# Shaping a minibinder for a ferritin/DPS domain protein

The starting design is an 86-residue minibinder with three helices, set against a ferritin/DPS domain-containing protein.

Target sequence: MKFSDFLKTSEEGKANKVDRFIGECLMSVTYMHSAHFGVTGPGSYAKHKALEEFYLEMQELVDNFTETNIGITGRYQPKLVVRKEISEIAYLQELTQMASEIYNDVDSSLQSVLDDIKALCFKTIYKLTQLA

Starting design: SLKAQVRFIHAELQYLYRIVQREGRKLMRIVKSPADKAEARADLDEFMRDLDEAIRLAEKILAARRPDEDDVDRFFEVANRIAANQ

In silico complex, binder last:
């Protein structure tokens, strides 16, 4: 068995994935806020509004998730995440995939918040792709 | 800033170094056959070498008045590889 595989499936590896997900959610708030300022052209008001609604709601969701997780586990290792050269849609999709990846490794109270985060991501994808 | 970002990752890597040592000892207790131990030790040593390099580069970058651009590029390359392996 390779050490890297052992680490990923260990209790520490599971906790690390949660910490990384928190970092990605925090980065997504800043990322979409920045993107919100940069929208122009046809449909830009709808896109501007959709990105604004996302980062406002995500800020509250990640705070709730993180504080609840710390209350359950007593653990928080901050991860600094910087994202560049990714589209808004691709990032929203990655967030849902990461939420699914950790879903079965966290308490049901955290699963409830993950459901809300995924729903927000999917609704934002809908707004960005189908509304103009 | 660059140095604030490197300082943050440096602390993360030092924490991870301690975790990898602990988890490495756990794995060595679980694995029984000599062949399996050798495989696990080789992979652990490789992981530890990347950690050592990334920590060394972080300290070099933080100590420099004008960090070497090649050191910065290498630091993020190695740090990203470490992240991919956890």

The binder's Val20, Leu27, Leu44 and Phe47 gather around target Phe3, while its Asp43 hydrogen-bonds to the nearby backbone. Early in helix 1, the binder's Gln5 and Phe8 lean on the target loop containing Leu80.

All structures and binding outcomes here are computed, not measured. Each step makes several swaps in the incumbent, the best design so far. Residues belong to the binder unless marked as the target's.

## 1. What do Gln5→Ile, Glu12→Gln and Ala83→Glu do?

In helix 1, Gln5 touches target Leu80, and Glu12 forms salt bridges with target Arg20 and Lys79. Ala83, in helix 3, grazes target Arg20.

Prediction: Binding is greatly improved, and this becomes the incumbent.

The binder shifts, bringing Ile5 against target Tyr31, and Phe8 and Ile9 against target Met27. Gln12 and Glu83 hydrogen-bond to the target backbone at Val81 and Val82 respectively, and Glu83 pairs with target Arg20. Nonpolar packing and backbone bonds probably both contribute.

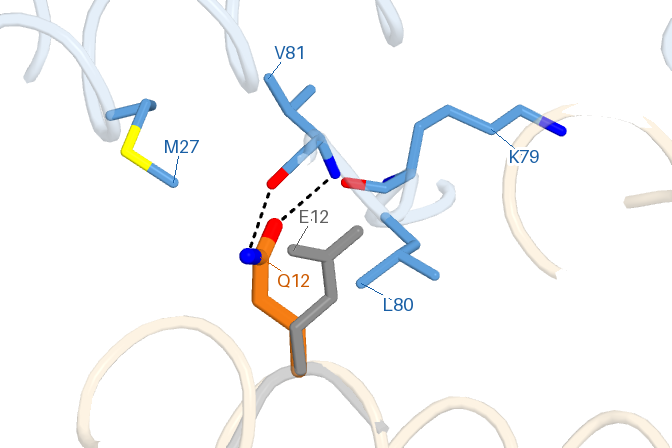
Glu12→Gln near target Leu80 and Val81, with the old binder laid onto the new pose (old side chain gray, new orange, target blue). Dashes in these pictures mark polar contacts in a single prediction; a bond that most other predictions lack is treated as absent in the text.

## 2. What about Tyr15→Ile, Val20→Phe, Leu44→Glu and Glu83→Pro?

Tyr15 rests on target Pro78, Val20 and Leu44 flank target Phe3, and Glu83 holds the target loop.

Prediction: The variant is far inferior by the score.

No reliable placement emerges. Proline may disrupt helix 3, and a charge beside target Phe3 is probably costly.

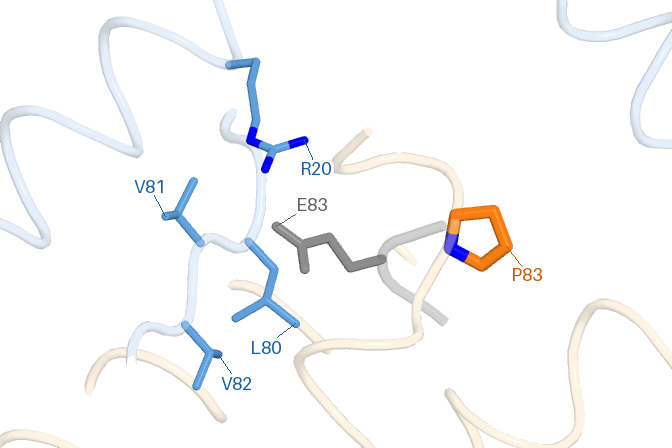
Glu83→Pro beside target Arg20, Leu80, Val81 and Val82.

## 3. How do Arg22→Phe and Leu44→Met fare?

Arg22, in helix 1, brushes target Gln77. Leu44, in helix 2, meets target Phe3.

Prediction: Binding is essentially unchanged, so the incumbent stays.

Phe22 finds no lasting partner. Met44 still meets target Phe3, apparently one nonpolar side chain standing in for another.

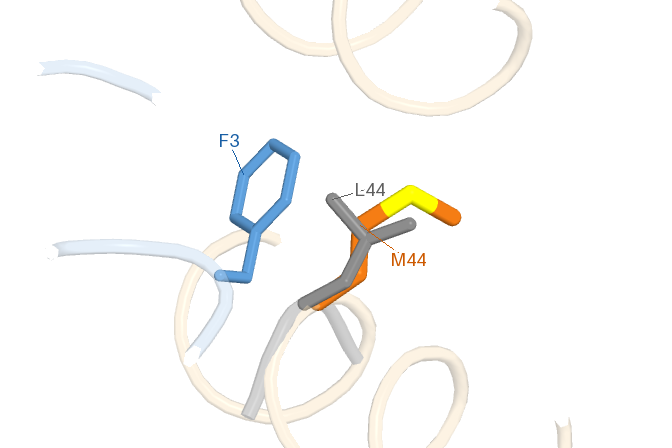
Leu44→Met beside target Phe3.

## 4. What follows from Phe8→Ile, Leu13→Tyr, Tyr15→Lys and Phe47→Met?

Phe8 covers target Leu26, Met27 and Thr30. The others touch target Leu80, Pro78 and Phe3, respectively.

Prediction: Binding is sharply reduced.

The binder moves, leaving Ile8 and Tyr13 without stable contacts. Lys15 hydrogen-bonds to target Gln77, and Met47 touches target Phe3 and Leu7. Lost packing along early helix 1 is the likely cause.

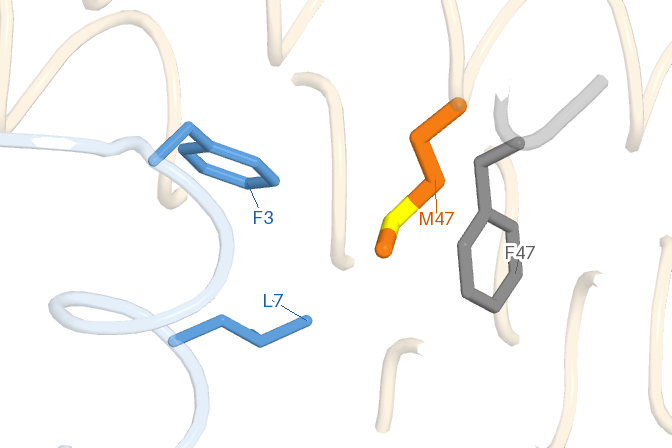
Phe47→Met beside target Phe3 and Leu7.

## 5. What happens with Phe8→His and Leu44→His?

Phe8 lies on the target helix carrying Thr30, and Leu44 borders target Phe3.

Prediction: Binding is improved, and both swaps carry forward.

Both histidines preserve the packing, and His8 adds a hydrogen bond to target Thr30. A polar ring plausibly suits that hydroxyl group, though neither swap is tested alone.

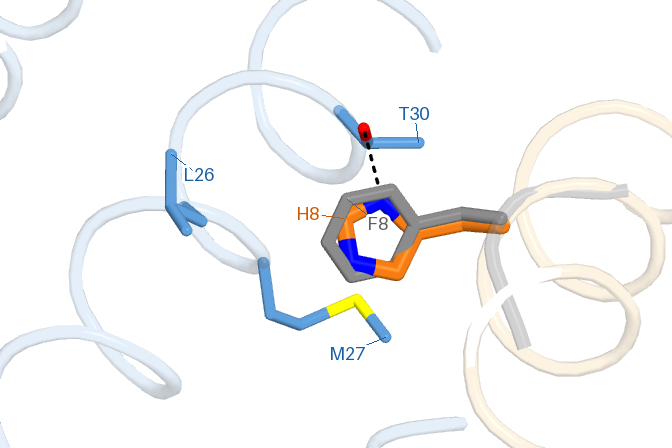
Phe8→His against target Leu26, Met27 and Thr30.

## 6. Where do Tyr15→Arg, His44→Tyr, Ile82→Tyr and Gln86→Leu lead?

Tyr15 touches target Pro78, and His44 target Phe3. Ile82 and the terminal Gln86 contact target Leu80.

Prediction: By the score, this design is far inferior.

In a shifted pose, Tyr44 keeps its partner, Tyr82 disengages, and Leu86's backbone bonds to target Lys79. Arg15 hydrogen-bonds to target Gln77 but sits near target Arg75 and Lys79, which may repel it.

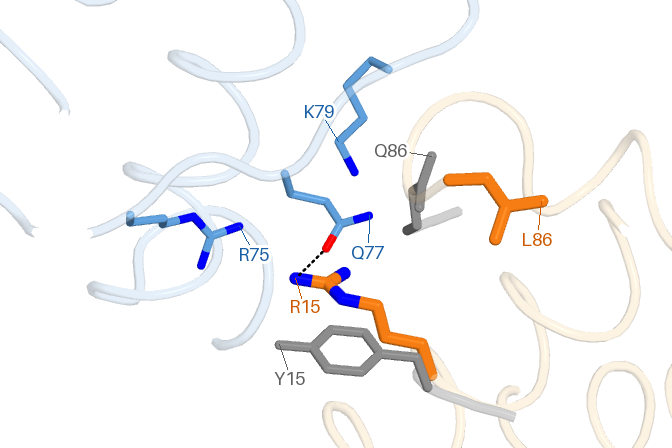
Gln86→Leu and Tyr15→Arg near target Arg75, Gln77 and Lys79, with the old binder laid onto the new pose.

## 7. What do Ala4→Lys, Ile5→Ala, Ile9→Pro and Asn85→Gln do?

Ile5 meets target Tyr31, and Ile9 spans target Met27 and Val82. Ala4 and Asn85 make only glancing contact.

Prediction: Binding is greatly reduced.

The binder's position becomes uncertain. Proline probably distorts helix 1, while alanine offers less packing surface than isoleucine.

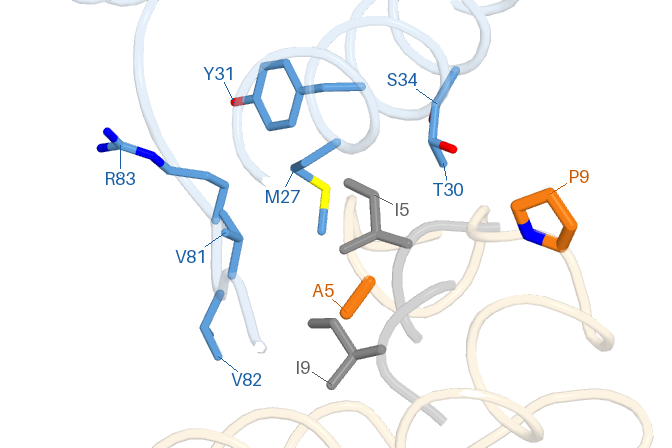
Ile9→Pro and Ile5→Ala near target Met27, Tyr31 and Val82, overlaid on the earlier pose.

## 8. How about Tyr15→Phe, Asn80→Met, Ile82→Val and Gln86→Trp?

All four face the target loop, touching its Pro78, Val82 (lightly) or Leu80.

Prediction: Binding is about the same, and the incumbent remains.

Phe15 lines target Tyr76 through Pro78, Met80 meets target Val82, and Val82 retains target Leu80. Trp86 spreads across the loop and reaches target Leu7 and Ala15. Losses elsewhere, including Ile5's contact with target Tyr31 and Glu83's salt bridge, may offset these additions.

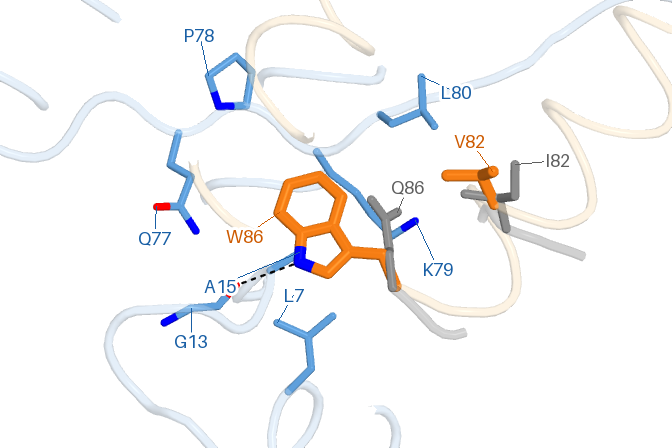
Gln86→Trp and Ile82→Val near target Leu7, Ala15 and Gln77 through Leu80.

## 9. What comes of Ile19→Val and Glu23→Gln?

Along helix 1, Ile19 skims target Gln77, and Glu23 lies against target Phe3 and Leu7.

Prediction: Binding is effectively unchanged, and neither swap is kept.

Val19 remains peripheral. Gln23 keeps the packing and adds target Phe6, suggesting that shape matters more here than negative charge.

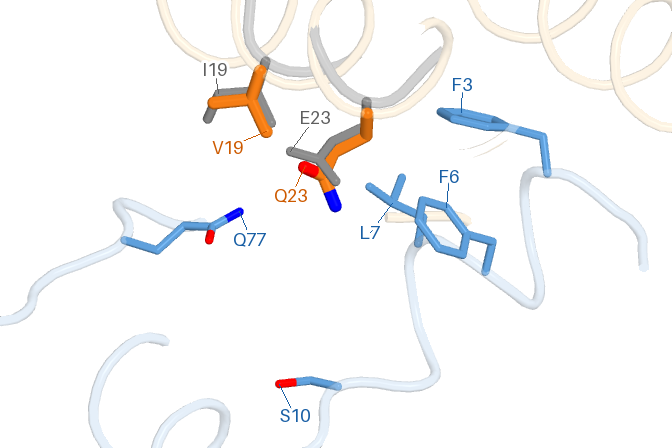
Glu23→Gln and Ile19→Val near target Phe3, Phe6, Leu7 and Gln77.

## 10. How do Ile9→Ala, Ala79→Ser and Glu83→Asp fare?

All three touch target Val82, and Glu83 also bonds to its backbone.

Prediction: Binding is reduced by a wide margin.

Ala9 and Ser79 scarcely reach the loop. The shorter Asp83 keeps the salt bridge to target Arg20 but loses the loop contacts, so charge alone seems insufficient.

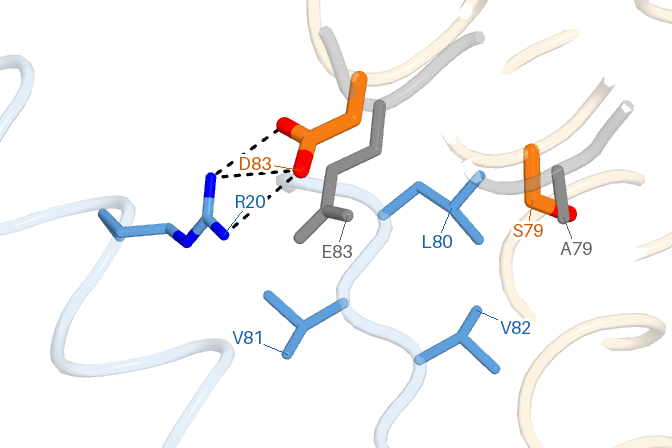
Glu83→Asp and Ala79→Ser near target Arg20 and Leu80 through Val82.

## 11. What about Tyr15→Arg, Glu23→Gln, Asp73→Glu and Phe76→Tyr?

Tyr15 meets target Pro78, and Glu23 target Phe3 and Leu7. In helix 3, Asp73 pairs with target Lys84, while Phe76 covers target Val82 and Lys84.

Prediction: The score marks this variant as far inferior.

No dependable pose appears. Gln23 is tolerated in step 9, so suspicion falls on the positive Arg15 or the helix 3 swaps.

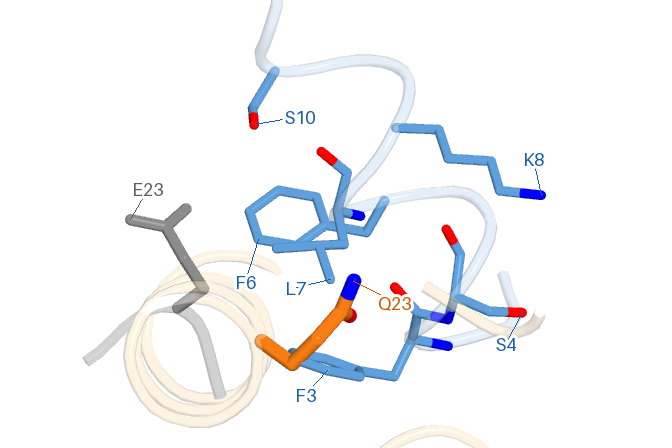
Glu23→Gln near target Phe3, Phe6 and Leu7, overlaid on the earlier pose.

## 12. What follows from Glu23→Asp, Lys26→Tyr, Leu27→Asp and Ala40→Glu?

The first three line the patch formed by target Phe3, Phe6 and Leu7. Ala40, in helix 2, grazes target Met1 and Phe3.

Prediction: Binding is strongly reduced.

The binder cannot be placed reliably. Carboxylates are costly to bury, so crowding them against this oily patch is a likely cause.

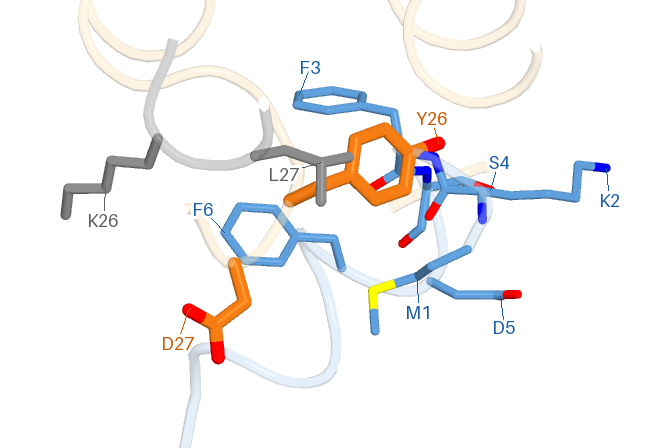
Leu27→Asp and Lys26→Tyr near target Phe3 and Phe6, overlaid on the earlier pose.

## 13. What do Val20→Ala, Ile30→Leu, Glu39→Arg and Asn80→Gln do?

Val20 touches target Phe3, and Ile30 target Phe6. Glu39 brushes target Met1 and Lys2, and Asn80 target Val82.

Prediction: With binding roughly unchanged, the incumbent stands.

Ala20 and Leu30 keep their partners, Gln80 meets target Val82, and Arg39 has no consistent contact. The nonpolar patch apparently tolerates modest reshaping.

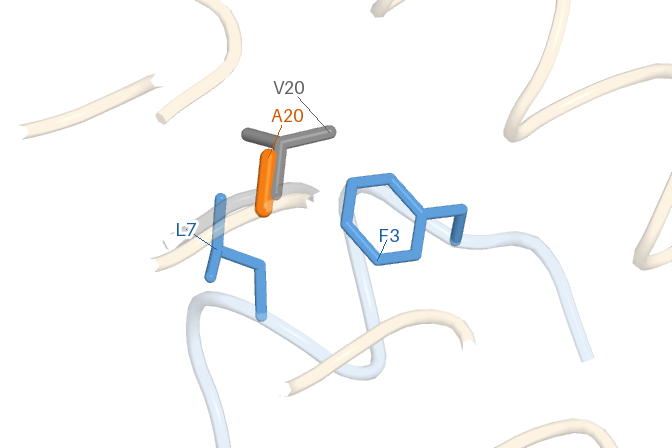
Val20→Ala beside target Phe3 and Leu7.

## 14. Where do Leu27→Phe, Asp73→Glu and Phe76→Met lead?

Leu27 sits against target Phe3 and Phe6. Asp73 and Phe76 both engage target Lys84.

Prediction: Binding is much reduced.

Phe27 additionally reaches target Met1 and Lys2, but Glu73 loses the salt bridge and Met76 retains only target Val82. Ile5 and Ile9 also lose contact with the target helix. These losses probably outweigh the extra packing.

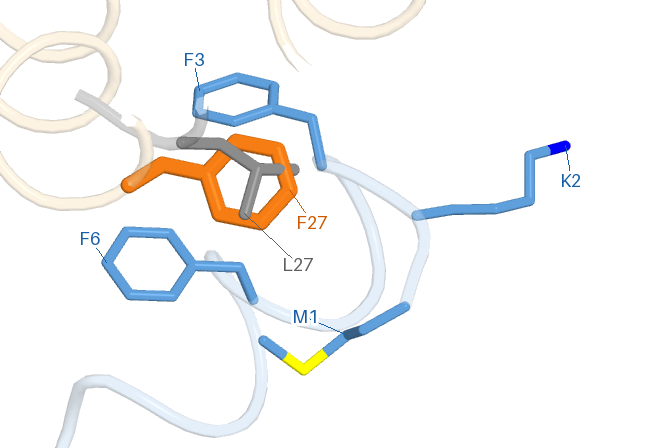
Leu27→Phe beside target Met1, Lys2, Phe3 and Phe6.

## 15. How about Ala4→Leu, Lys32→Arg, Phe47→Met and Ile82→Leu?

Ala4 skims target Thr30 and Ser34, while Lys32 sits in a loop without a regular partner. Phe47 touches target Phe3 and Leu7, and Ile82 target Leu80.

Prediction: Superior by the score, this design becomes the incumbent.

Leu4 reaches target His33, Ser34 and Phe37. Arg32 stays free, Met47 preserves the packing, and Leu82 loosens its contact. Leucine's longer nonpolar reach at position 4 is a plausible explanation, but the step does not isolate it.

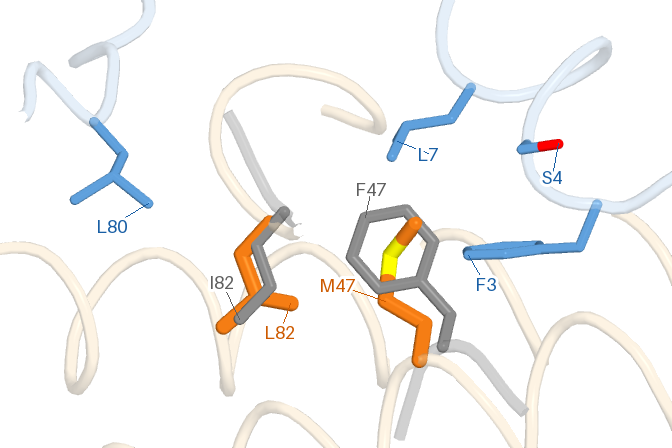
Phe47→Met and Ile82→Leu near target Phe3, Leu7 and Leu80.

## 16. What comes of Ile5→Thr, Glu23→Lys, Glu83→Asp and Ala84→Met?

Ile5 touches target Tyr31 and Ser34, Glu23 target Phe3 and Leu7, and Glu83 the target loop. Ala84's backbone bonds to target Lys8.

Prediction: Binding is steeply reduced.

No convincing pose remains. Threonine offers less nonpolar surface, and Asp83 may again fall short of the loop.

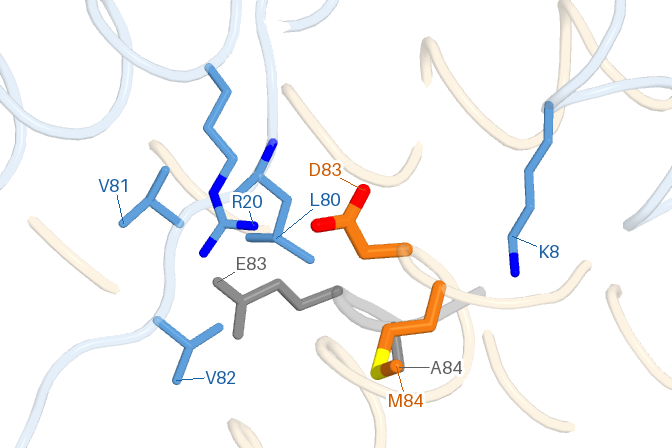
Glu83→Asp and Ala84→Met near target Lys8, Arg20 and Val82, overlaid on the earlier pose.

## 17. What happens with Leu2→Ala, Ile5→Trp and Glu23→Lys?

Leu2 grazes target Ser34, Ile5 fits against target Tyr31 and Ser34, and Glu23 borders target Phe3 and Leu7.

Prediction: This combination is far inferior by the score.

Its placement is unresolved. Tryptophan may be too bulky, or lysine may suit position 23 poorly.

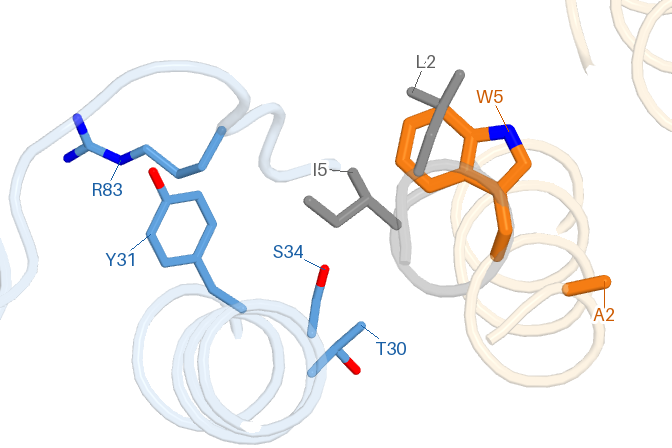
Ile5→Trp and Leu2→Ala near target Tyr31 and Ser34, overlaid on the earlier pose.

## 18. How do Ser1→Tyr, Ile19→Leu and Glu23→Val fare?

Ser1, at the binder's tip, hydrogen-bonds to target Ser34. Ile19 touches target Gln77, and Glu23 target Phe3 and Leu7.

Prediction: Binding is heavily reduced.

There is no trustworthy pose to inspect. Tyrosine may forfeit serine's close hydrogen bond, and valine is shorter and less helix-friendly than glutamate.

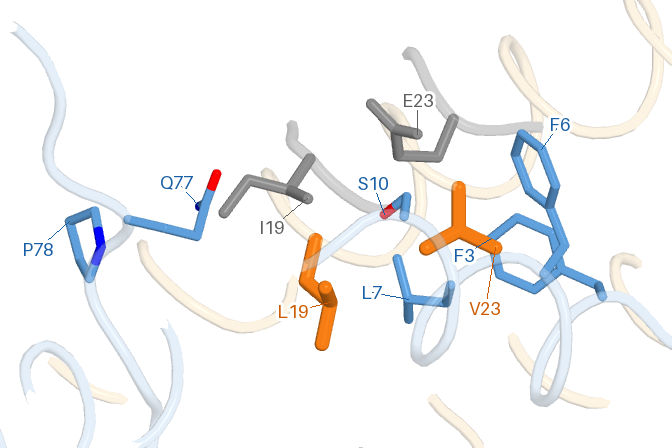
Glu23→Val and Ile19→Leu near target Phe3, Leu7 and Gln77, overlaid on the earlier pose.

## What this target wants

The best design combines steps 1, 5 and 15. Its predicted binding is greatly improved over the start, and its interface is modelled with confidence.

Final design: SLKLIVRHIHAQLQYLYRIVQREGRKLMRIVRSPADKAEARADHDEMMRDLDEAIRLAEKILAARRPDEDDVDRFFEVANRLEANQ

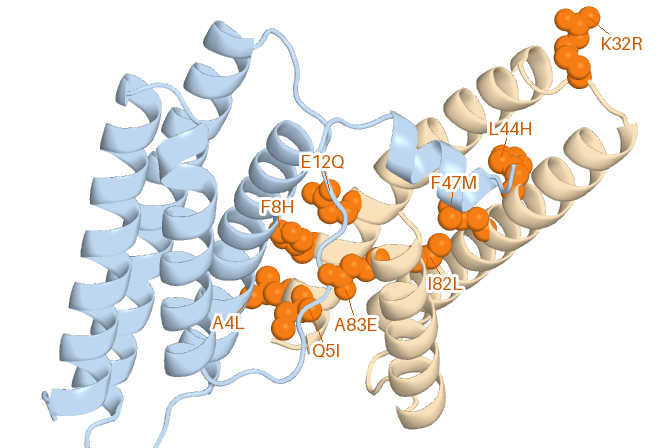
The final complex, with the target pale blue, the binder pale orange and side chains that differ from the start as orange spheres.

Because the swaps come in groups, lessons about single positions are inferences. Along the target helix from Leu26 to Phe37, the predictions favor medium-sized nonpolar side chains at binder positions 4, 5 and 9, with a hydrogen-bonding ring at 8.

At the target loop, they favor an aromatic ring at binder position 15, packing from Gln12, Phe76 and Ala79, and glutamate at 83. That glutamate's reach to the backbone seems more important than its salt bridge, which the final model lacks.

Around target Phe3, Phe6 and Leu7, they favor nonpolar side chains at binder positions 20, 27, 30 and 47. Glutamate or glutamine fits at 23, histidine, leucine or methionine fits at 44, and Asp43 supplies hydrogen bonds.

The predictions argue against prolines in the contacting helices, positive charge at binder positions 15 and 23, new acids against the oily patch, and shorter side chains at 9 and 83.